# Antibody Fv mutations against a Mycobacteriales AsnC family protein

Target, an AsnC family protein from Mycobacteriales: MVQEVIGVEYVFVVRARMSDRAASAFPELVAEYSRARGTTSLFGTIVDQSQLRSIMARLDTMAFEIIEVRQLPSVAPGTTGRPRI

Starting Fv, numbered sequentially along each chain: VH: QVQLVQSGAEVKKPGASVKVSCKASGYTFTSYNLHWVRQAPGQGLEWMGYINPSGGDTKYAQNFQDRVTMTRDTSISTAYMELSRLRSDDTAVYYCARGKHPNSSTSPFAYWGQGTTVTVSS VL: DIVMSQSPSSLSASVGDRVTITCKSSQSLYDKDRYINYLAWYQQKPGKSPKLLIYWADYLASGVPDRFSGSGSGTDFTLTISSLQPEDFATYYCQQTYSGSTFGQGTKLEIK

Predicted complex (target, then binder):
């Protein structure tokens, strides 16, 4: 029997263009760069505090400037049945 | 590399059904929604719906709700779109498309099949 | 359903011109939690599948030239080609993915 671990979706916003190599250090997240804002947003579901601290530590070690960390609702406004991302 | 390869062209009579296949490769089939989009000759793109291959859940566009069925076979990484009670104005190219992001119904369509021409004529 | 309206329906332009295409939605496409507009732009050449150019209103898709850019938020969006090239002859579609999906009717761009 497989038990499903339920987590909370987060976004981490950094002031940088994150290379593909740098983004590969965050396999649990989807990284998308905004040229207009000069920022990379990393989205993903975080299952516990240990994972959250691990992500923050990796960002720090790689010297990325974190400008926002935010907890997100599990479903986007105005949509139904949207899977987590 | 992500690939979506669709079944070949079909010619049908009004009142028949057509089933178009879309074989996926180069990624984890169950992690991404697959969408179906059609395009009548000289016309724009029309979204028909999607399937989430993990559980088989579907969402259909209102105009197709009563005539379309989307299914999948995860063992061969293949999605299907069946359109019943065909009319001449169902003549179109039918595309499958994969979302850019896993587990997302709001994802843009980053990968497209080559299209399947379905012709409905008496 | 969310209605997507593009303008113009067609246009002709010369190589090197700056071209703009607009797209309006019948309701807001903005996700205030993620700061994302669920609006994409596609290019389609005759006999070919559509190609993703822009997603989330202003994010450039991989492999798309820098002369393509998107802007706008909420209900009003614009695709811009800063210096038109001969290979940009195509039909362009906007798309909402906020709720289901709807495409605009398309804009045919002809090169003089």
């Amino acid at each position: 029997m497989v038990q499903e671990v339920i987590g909370v979706e987060y976004v981490f916003v950094v002031r940088a263009r994150m290379s593909d190599r740098a983004a590969s250090a965050f396999p649990e997240l989807v990284a998308e760069y905004s040229r207009a804002r000069g920022t990379t947003s990393l989205f993903g579901t975080i299952v516990d505090q240990s994972q959250l601290r691990s992500i923050m530590a990796r960002l720090d070690t790689m010297a990325f400037e974190i400008i926002e960390v935010r907890q997100l609702p599990s479903v986007a406004p105005g949509t139904t049945g949207r899977p987590r991302i | 590399q992500v690939q979506l390869v669709q079944s070949g062209a079909e010619v049908k009579k009004p009142g028949a059904s057509v089933k178009v296949s879309c074989k996926a490769s180069g990624y984890t089939f169950t992690s991404y929604n697959l969408h179906w989009v059609r395009q009548a000759p000289g016309q724009g793109l029309e979204w028909m719906g999607y399937i989430n291959p993990s559980g088989g859940d579907t969402k259909y566009a209102q105009n197709f709700q009563d005539r379309v069925t989307m299914t999948r076979d995860t063992s061969i990484s293949t999605a299907y779109m069946e359109l019943s009670r065909l009319r001449s104005d169902d003549t179109a190219v039918y595309y499958c498309a994969r979302g850019k992001h896993p587990n997302s119904s709001t994802s843009p369509f980053a990968y497209w099949g080559q299209g399947t021409t379905v012709t409905v004529s008496s | 359903d969310i209605v997507m309206s593009q303008s113009p329906s067609s246009l002709s332009a010369s190589v090197g011109d700056r071209v703009t295409i607009t797209c309006k939605s019948s309701q807001s496409l903005y996700d205030k939690d993620r700061y994302i507009n669920y609006l994409a732009w596609y290019q389609q050449k005759p006999g070919k599948s559509p190609k993703l150019l822009i997603y989330w209103a202003d994010y450039l898709a991989s492999g798309v030239p820098d002369r393509f850019s998107g802007s706008g938020s909420g209900t009003d969006f614009t695709l811009t080609i800063s210096s038109l090239q001969p290979e940009d002859f195509a039909t362009y579609y906007c798309q909402q993915t906020y709720s289901g999906s709807t495409f605009g009717q398309g804009t045919k761009l002809e090169i003089k």

All structures and outcomes here are model predictions, not experimental measurements.

## CDR-H3, CDR-L3 and CDR-L2

Trial 1 combines heavy-chain S104V with light-chain Y98S and gives a far poorer predicted binder than the starting design, which remains the reference. In CDR-L3, Tyr98 rests on target Pro77 and hydrogen bonds to its backbone, while Ser104 in CDR-H3 only grazes target Pro83 and Ile85. The variant cannot be placed reliably. Losing the tyrosine's ring and reach is a plausible cause, but the two mutations are not tested separately.

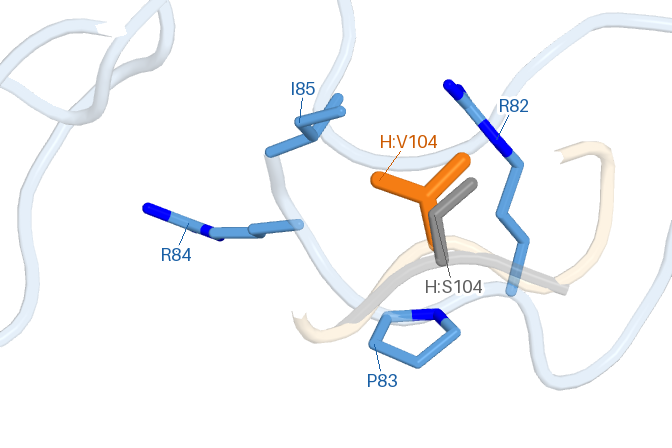
Heavy-chain S104V, overlaid on the reference pose near target Arg82, Pro83, Arg84 and Ile85, with the old side chain gray, the new one orange and target residues blue. These views use one predicted model apiece and draw its polar contacts as dashes; the text follows the consensus of the predictions, so the two can differ.

In trial 2, light-chain Y59K alone makes a much poorer predicted binder. This CDR-L2 tyrosine lies across target Glu32, Tyr33 and Ser34, and with lysine no dependable pose emerges. The target strand probably suits a broad ring better than a flexible cation, despite its glutamate.

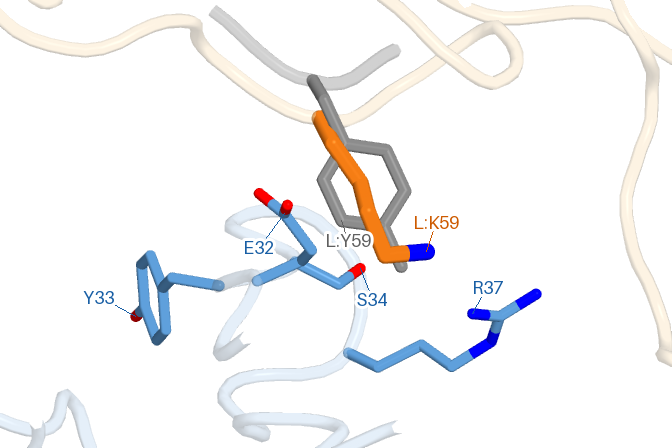
Light-chain Y59K beside target Glu32, Tyr33, Ser34 and Arg37.

Trial 3 pairs heavy-chain S104T with light-chain Y59Q, and the predicted binder is again far poorer. Its placement is too uncertain to assign new contacts. Glutamine is uncharged but, like lysine, lacks the ring that covers the target strand. That fits a need for aromatic surface, although the threonine may contribute.

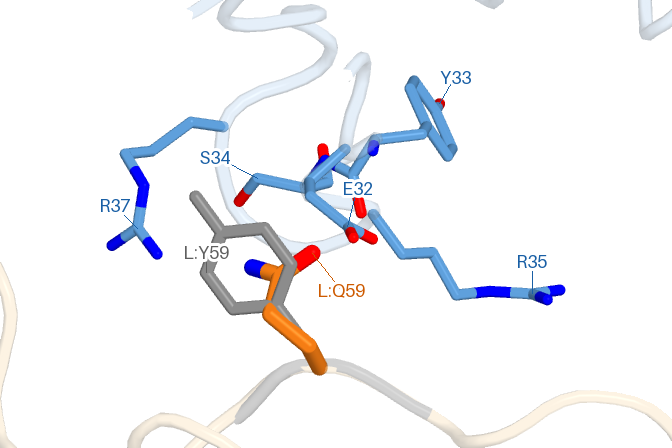
Light-chain Y59Q, overlaid on the reference pose, with target Glu32, Tyr33 and Ser34.

Heavy-chain S105L, in trial 4, yields a better predicted binder and becomes the reference. The CDR-H3 serine hardly reaches target Pro83, whereas leucine sits against target Thr79. Contacts also appear elsewhere: heavy-chain His101 with target Val30, and light-chain Arg34 and Tyr38 with target Ala76 and Pro77, respectively. The larger nonpolar side chain may help settle this target loop against the Fv.

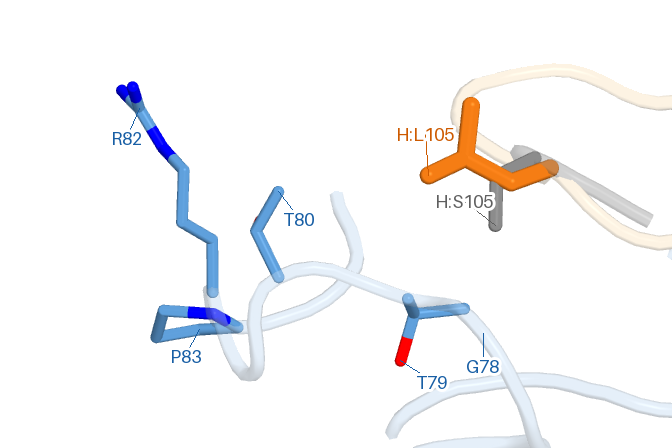
Heavy-chain S105L near target Gly78, Thr79, Thr80 and Pro83.

## CDR-L1 and CDR-H3

Trial 5 introduces light-chain D31T and I36H, producing a far poorer predicted binder. In the reference CDR-L1, Asp31 touches target Pro77 and Ile36 leans on target Phe43. The variant has no trustworthy pose. A polar histidine may be a poor substitute for isoleucine against a phenyl ring, but its effect cannot be separated from that of D31T.

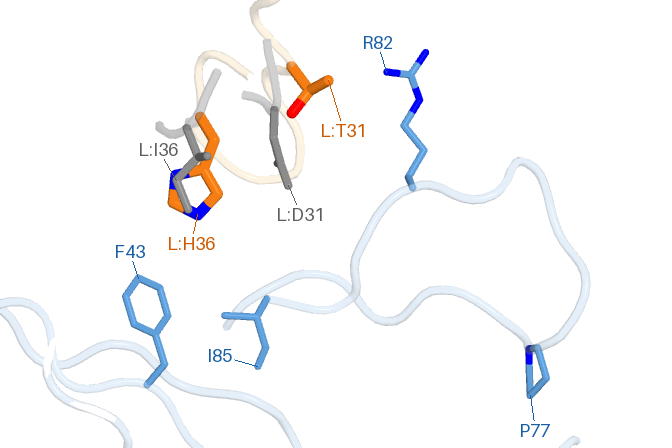
Light-chain I36H and D31T with target Phe43, Pro77, Arg82 and Ile85.

With heavy-chain K100R and light-chain R34I, trial 6 is a much poorer predicted binder. Lys100 in CDR-H3 forms a salt bridge with target Glu32. Arg34 in CDR-L1 forms another with target Glu9, contacts target Phe43, Leu72 and Ala76, and hydrogen bonds to the backbone of target Pro73. No reliable complex is predicted after the change. Isoleucine cannot supply those polar side-chain interactions, and K100R keeps the charge but alters its geometry, so either could be responsible.

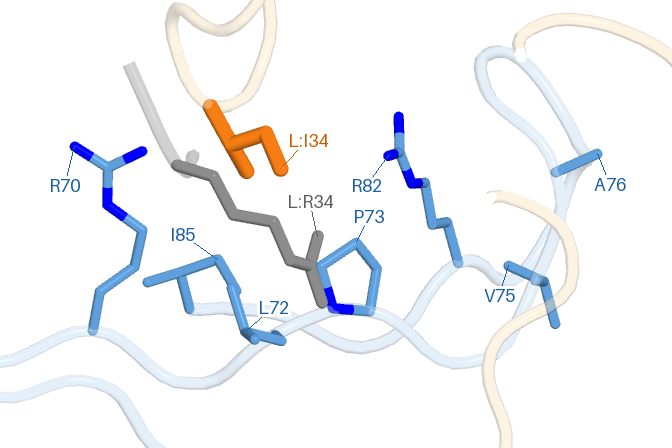
Light-chain R34I among target Arg70, Leu72, Pro73 and Ala76.

Trial 7, heavy-chain T106L with light-chain Y35K, gives a comparable predicted binder, and neither mutation is kept. The CDR-H3 position trades a contact with target Pro77 for one with Thr79. In CDR-L1, lysine lies along target Arg70 as tyrosine does and adds a salt bridge to target Glu68. That gain may be offset by the nearby positive charge of Arg70, or by the contacts that heavy-chain His101 and light-chain Arg34 and Tyr38 lose with target Val30, Phe43 and Pro77, respectively.

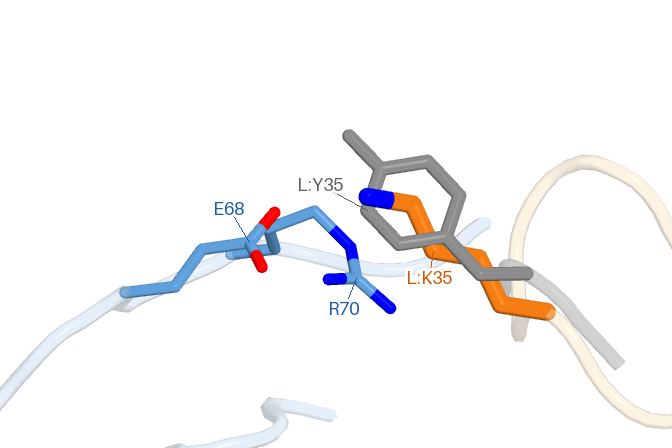
Light-chain Y35K beside target Glu68 and Arg70.

Trial 8 tests light-chain Y35F alone, and the result is a far poorer predicted binder. The ring that meets target Arg70 is retained and only its hydroxyl goes, yet the pose becomes uncertain. The reference contacts do not explain so large a drop. One possibility is that this spot near target Glu68 prefers a side chain ending in a hydrogen-bond donor.

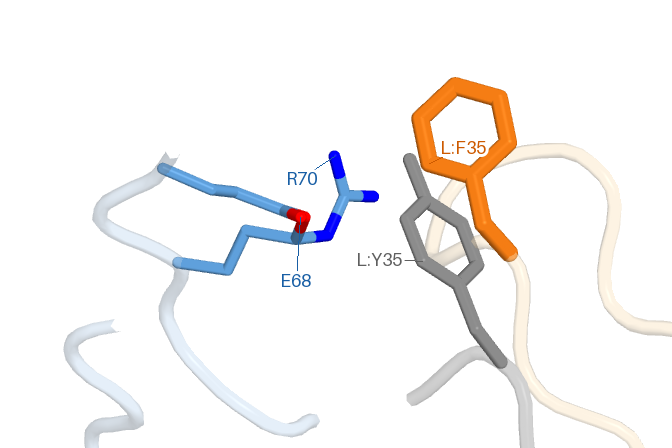
Light-chain Y35F with target Glu68 and Arg70.

Heavy-chain S104W and light-chain Y35R together make trial 9 a better predicted binder, and both enter the reference. Ser104 has no consistent partner, whereas tryptophan reaches target Phe43. Arginine keeps the tyrosine's contact with target Arg70, despite their like charges, and adds a salt bridge to target Glu68. Aromatic packing and charge pairing could each help, and neither is isolated. The gain comes even though heavy-chain Leu105 leaves target Thr79 and light-chain Arg34 leaves target Ala76.

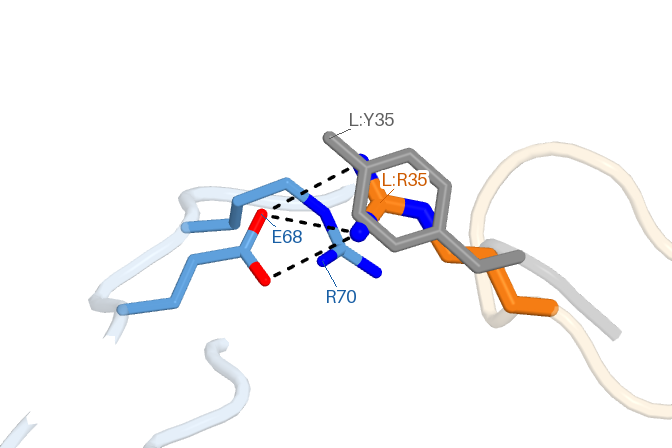
Light-chain Y35R next to target Glu68 and Arg70.

## Around target Glu32 and Arg37

Trial 10 joins heavy-chain K100H to light-chain Y59N and is a far poorer predicted binder. Histidine only skims target Glu32, where lysine makes a salt bridge, and asparagine keeps just a trace of the tyrosine's contact with that strand. The Fv shifts, and light-chain Arg35, Trp56 and Asp58 lose their contacts with target Arg70, Phe43 and Arg37, respectively. Weakening the hold around Glu32 seems to unsettle the wider interface.

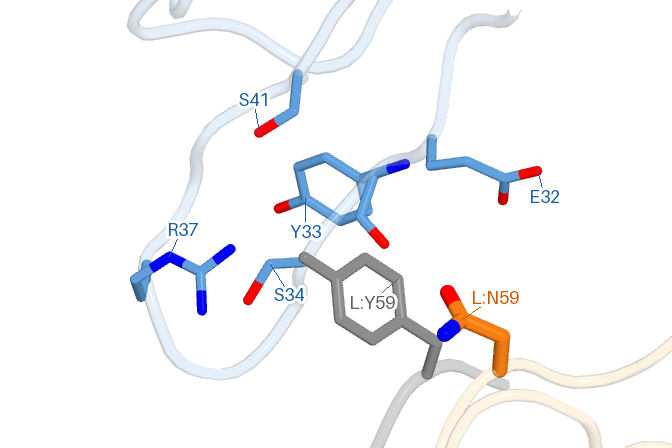
Light-chain Y59N near target Glu32, Tyr33, Ser34 and Arg37.

In trial 11, light-chain D58Q leaves a much poorer predicted binder. Asp58 in CDR-L2 forms a salt bridge with target Arg37, and the glutamine variant finds no convincing pose. Glutamine can hydrogen bond but is longer and neutral, which suggests that a well-placed negative charge matters here.

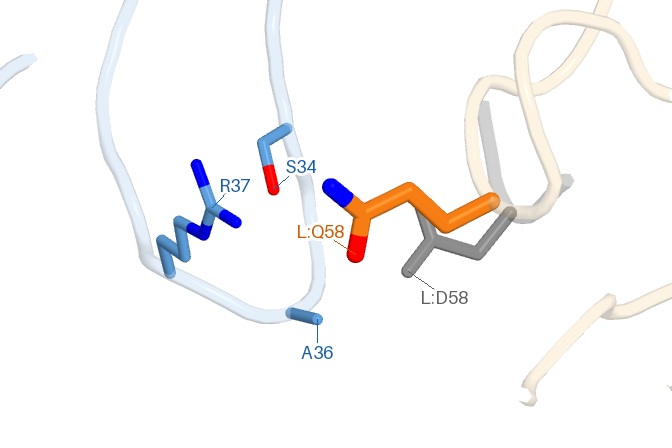
Light-chain D58Q with target Ser34, Ala36 and Arg37.

## Target Glu68 to Ala76, and the Glu32 strand

Trial 12 brings in light-chain L29I and D33Y, giving a better predicted binder that takes over as the reference. Both lie in CDR-L1, though position 29 makes no lasting target contact with either side chain. Light-chain Tyr33 keeps the aspartate's backbone hydrogen bond to target Arg70 and its contact with target Pro73, and also covers target Leu72 and Ala76 as the pose adjusts. A ring likely suits this nonpolar patch better than a carboxylate, though an indirect effect of L29I remains possible.

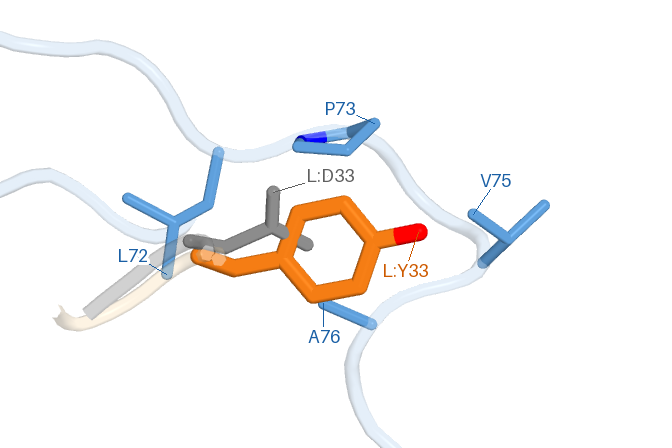
Light-chain D33Y against target Leu72, Pro73, Val75 and Ala76.

Light-chain R34L and S99M, in trial 13, make a poorer predicted binder. Leucine retains contact with target Phe43 and Leu72, reaches target Arg82 and Pro83, and gains a backbone hydrogen bond to target Arg70, but the salt bridge to target Glu9 disappears. In the shifted pose, heavy-chain Trp104 picks up target Pro83, while light-chain Tyr33 loses its hydrogen bond to Arg70 and its contact with target Ala76. Position 99 in CDR-L3 has no regular partner before or after. The extra packing apparently fails to repay the losses.

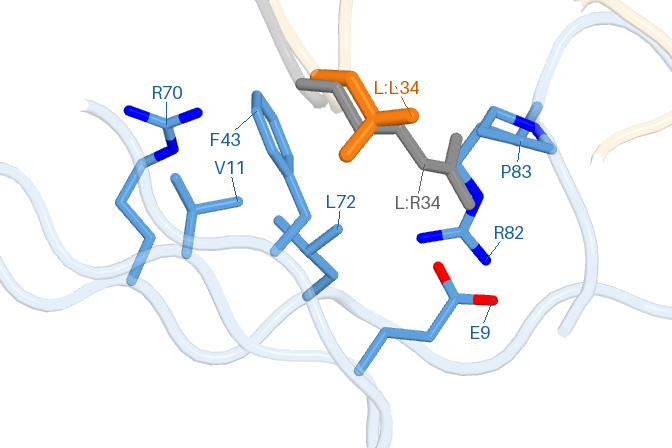
Light-chain R34L among target Glu9, Phe43, Arg70, Leu72, Arg82 and Pro83.

Trial 14 carries only heavy-chain K100Y and is a far poorer predicted binder. The salt bridge with target Glu32 gives way to a glancing touch, and light-chain Tyr33 loses its backbone hydrogen bond to target Arg70. This single mutation shows that the lysine matters in the model, probably because a neutral ring cannot replace its charge pairing.

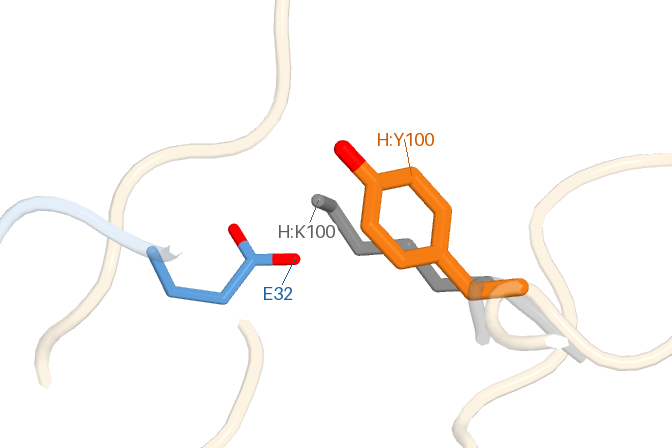
Heavy-chain K100Y beside target Glu32.

Trial 15 combines heavy-chain L105G with the light-chain reversion Y33D, and a poorer predicted binder results. Aspartate keeps the interactions with target Arg70 and Pro73 but gives up Leu72 and Ala76. Glycine, like the leucine it replaces, only brushes the target loop around Gly81 and Pro83. The pose moves, bringing heavy-chain Pro102 onto target Val30. The result fits a benefit from the tyrosine ring, although glycine may also loosen CDR-H3.

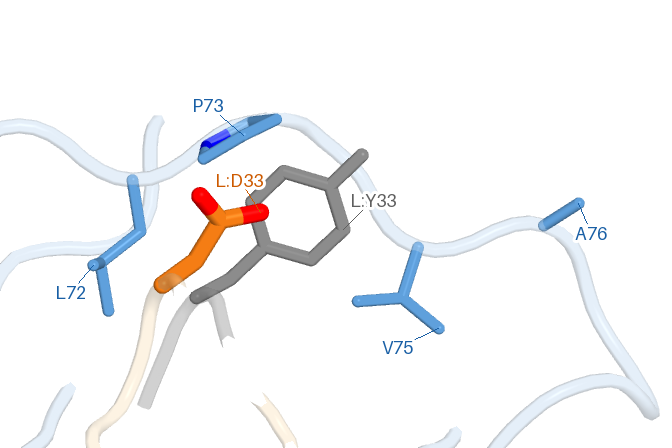
Light-chain Y33D near target Leu72, Pro73, Val75 and Ala76.

In trial 16, heavy-chain K100N and light-chain R35D produce a much poorer predicted binder. The salt bridges to target Glu32 and Glu68 both vanish, as does the packing against target Arg70, and neither new residue holds a contact. Asparagine is short and neutral, and aspartate may be repelled by Glu68. How the loss divides between them is unknown.

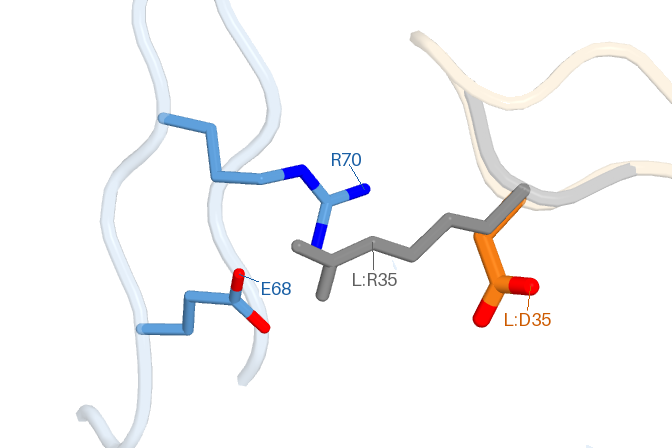
Light-chain R35D with target Glu68 and Arg70.

## CDR-H2 and CDR-L2

Heavy-chain N52T and light-chain L60N leave the predicted binder about unchanged in trial 17, so the reference stands. Position 52 in CDR-H2 has no persistent target contact in either form. In CDR-L2, Leu60 scarcely meets target Arg35, whereas asparagine rests against it and forms a hydrogen bond. The new bond brings no evident gain, perhaps because it merely replaces bonds to water.

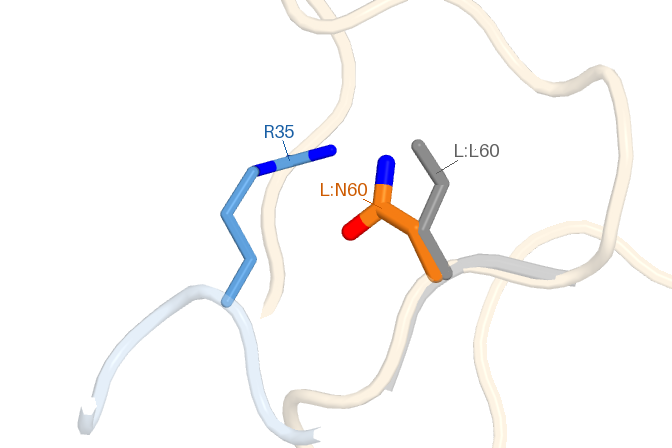
Light-chain L60N beside target Arg35.

## The whole interface

The best design is the reference from trial 12, a far better predicted binder than the start, with a confidently modelled interface. It carries heavy-chain S104W and S105L and light-chain L29I, D33Y and Y35R.

Final Fv: VH: QVQLVQSGAEVKKPGASVKVSCKASGYTFTSYNLHWVRQAPGQGLEWMGYINPSGGDTKYAQNFQDRVTMTRDTSISTAYMELSRLRSDDTAVYYCARGKHPNWLTSPFAYWGQGTTVTVSS VL: DIVMSQSPSSLSASVGDRVTITCKSSQSIYDKYRRINYLAWYQQKPGKSPKLLIYWADYLASGVPDRFSGSGSGTDFTLTISSLQPEDFATYYCQQTYSGSTFGQGTKLEIK

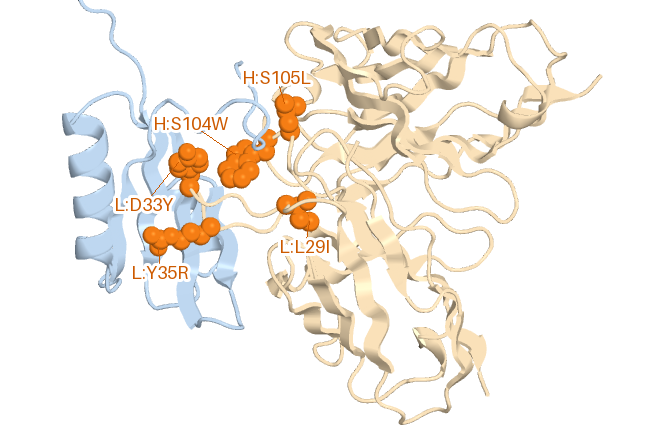
The final complex, with the target pale blue, the Fv pale orange and side chains that differ from the start as orange spheres.

The predictions favor complementary charges: heavy-chain Lys100 with target Glu32, and light-chain Arg34, Arg35 and Asp58 with target Glu9, Glu68 and Arg37, respectively. Heavy-chain His101 and light-chain Tyr55 add hydrogen bonds to target Glu32. The evidence is clearest for Lys100 and Asp58, each of which is mutated alone.

They also favor aromatic and nonpolar cover. Light-chain Tyr59 spans target Glu32 to Ser34, and light-chain Tyr33 covers target Leu72, Pro73 and Ala76. Target Phe43 meets light-chain Ile36 and Trp56 and heavy-chain Trp104, which also reaches target Val30. The two introduced rings each arrive with another mutation, so their individual worth is inferred. Heavy-chain Leu105 helps when introduced alone, although it ends up with little direct contact.

The predictions argue against neutralizing or reversing the paired charges, replacing light-chain Tyr59 with a nonaromatic polar residue, or putting phenylalanine at light-chain position 35. The better predicted binders add larger side chains while keeping the existing salt bridges intact.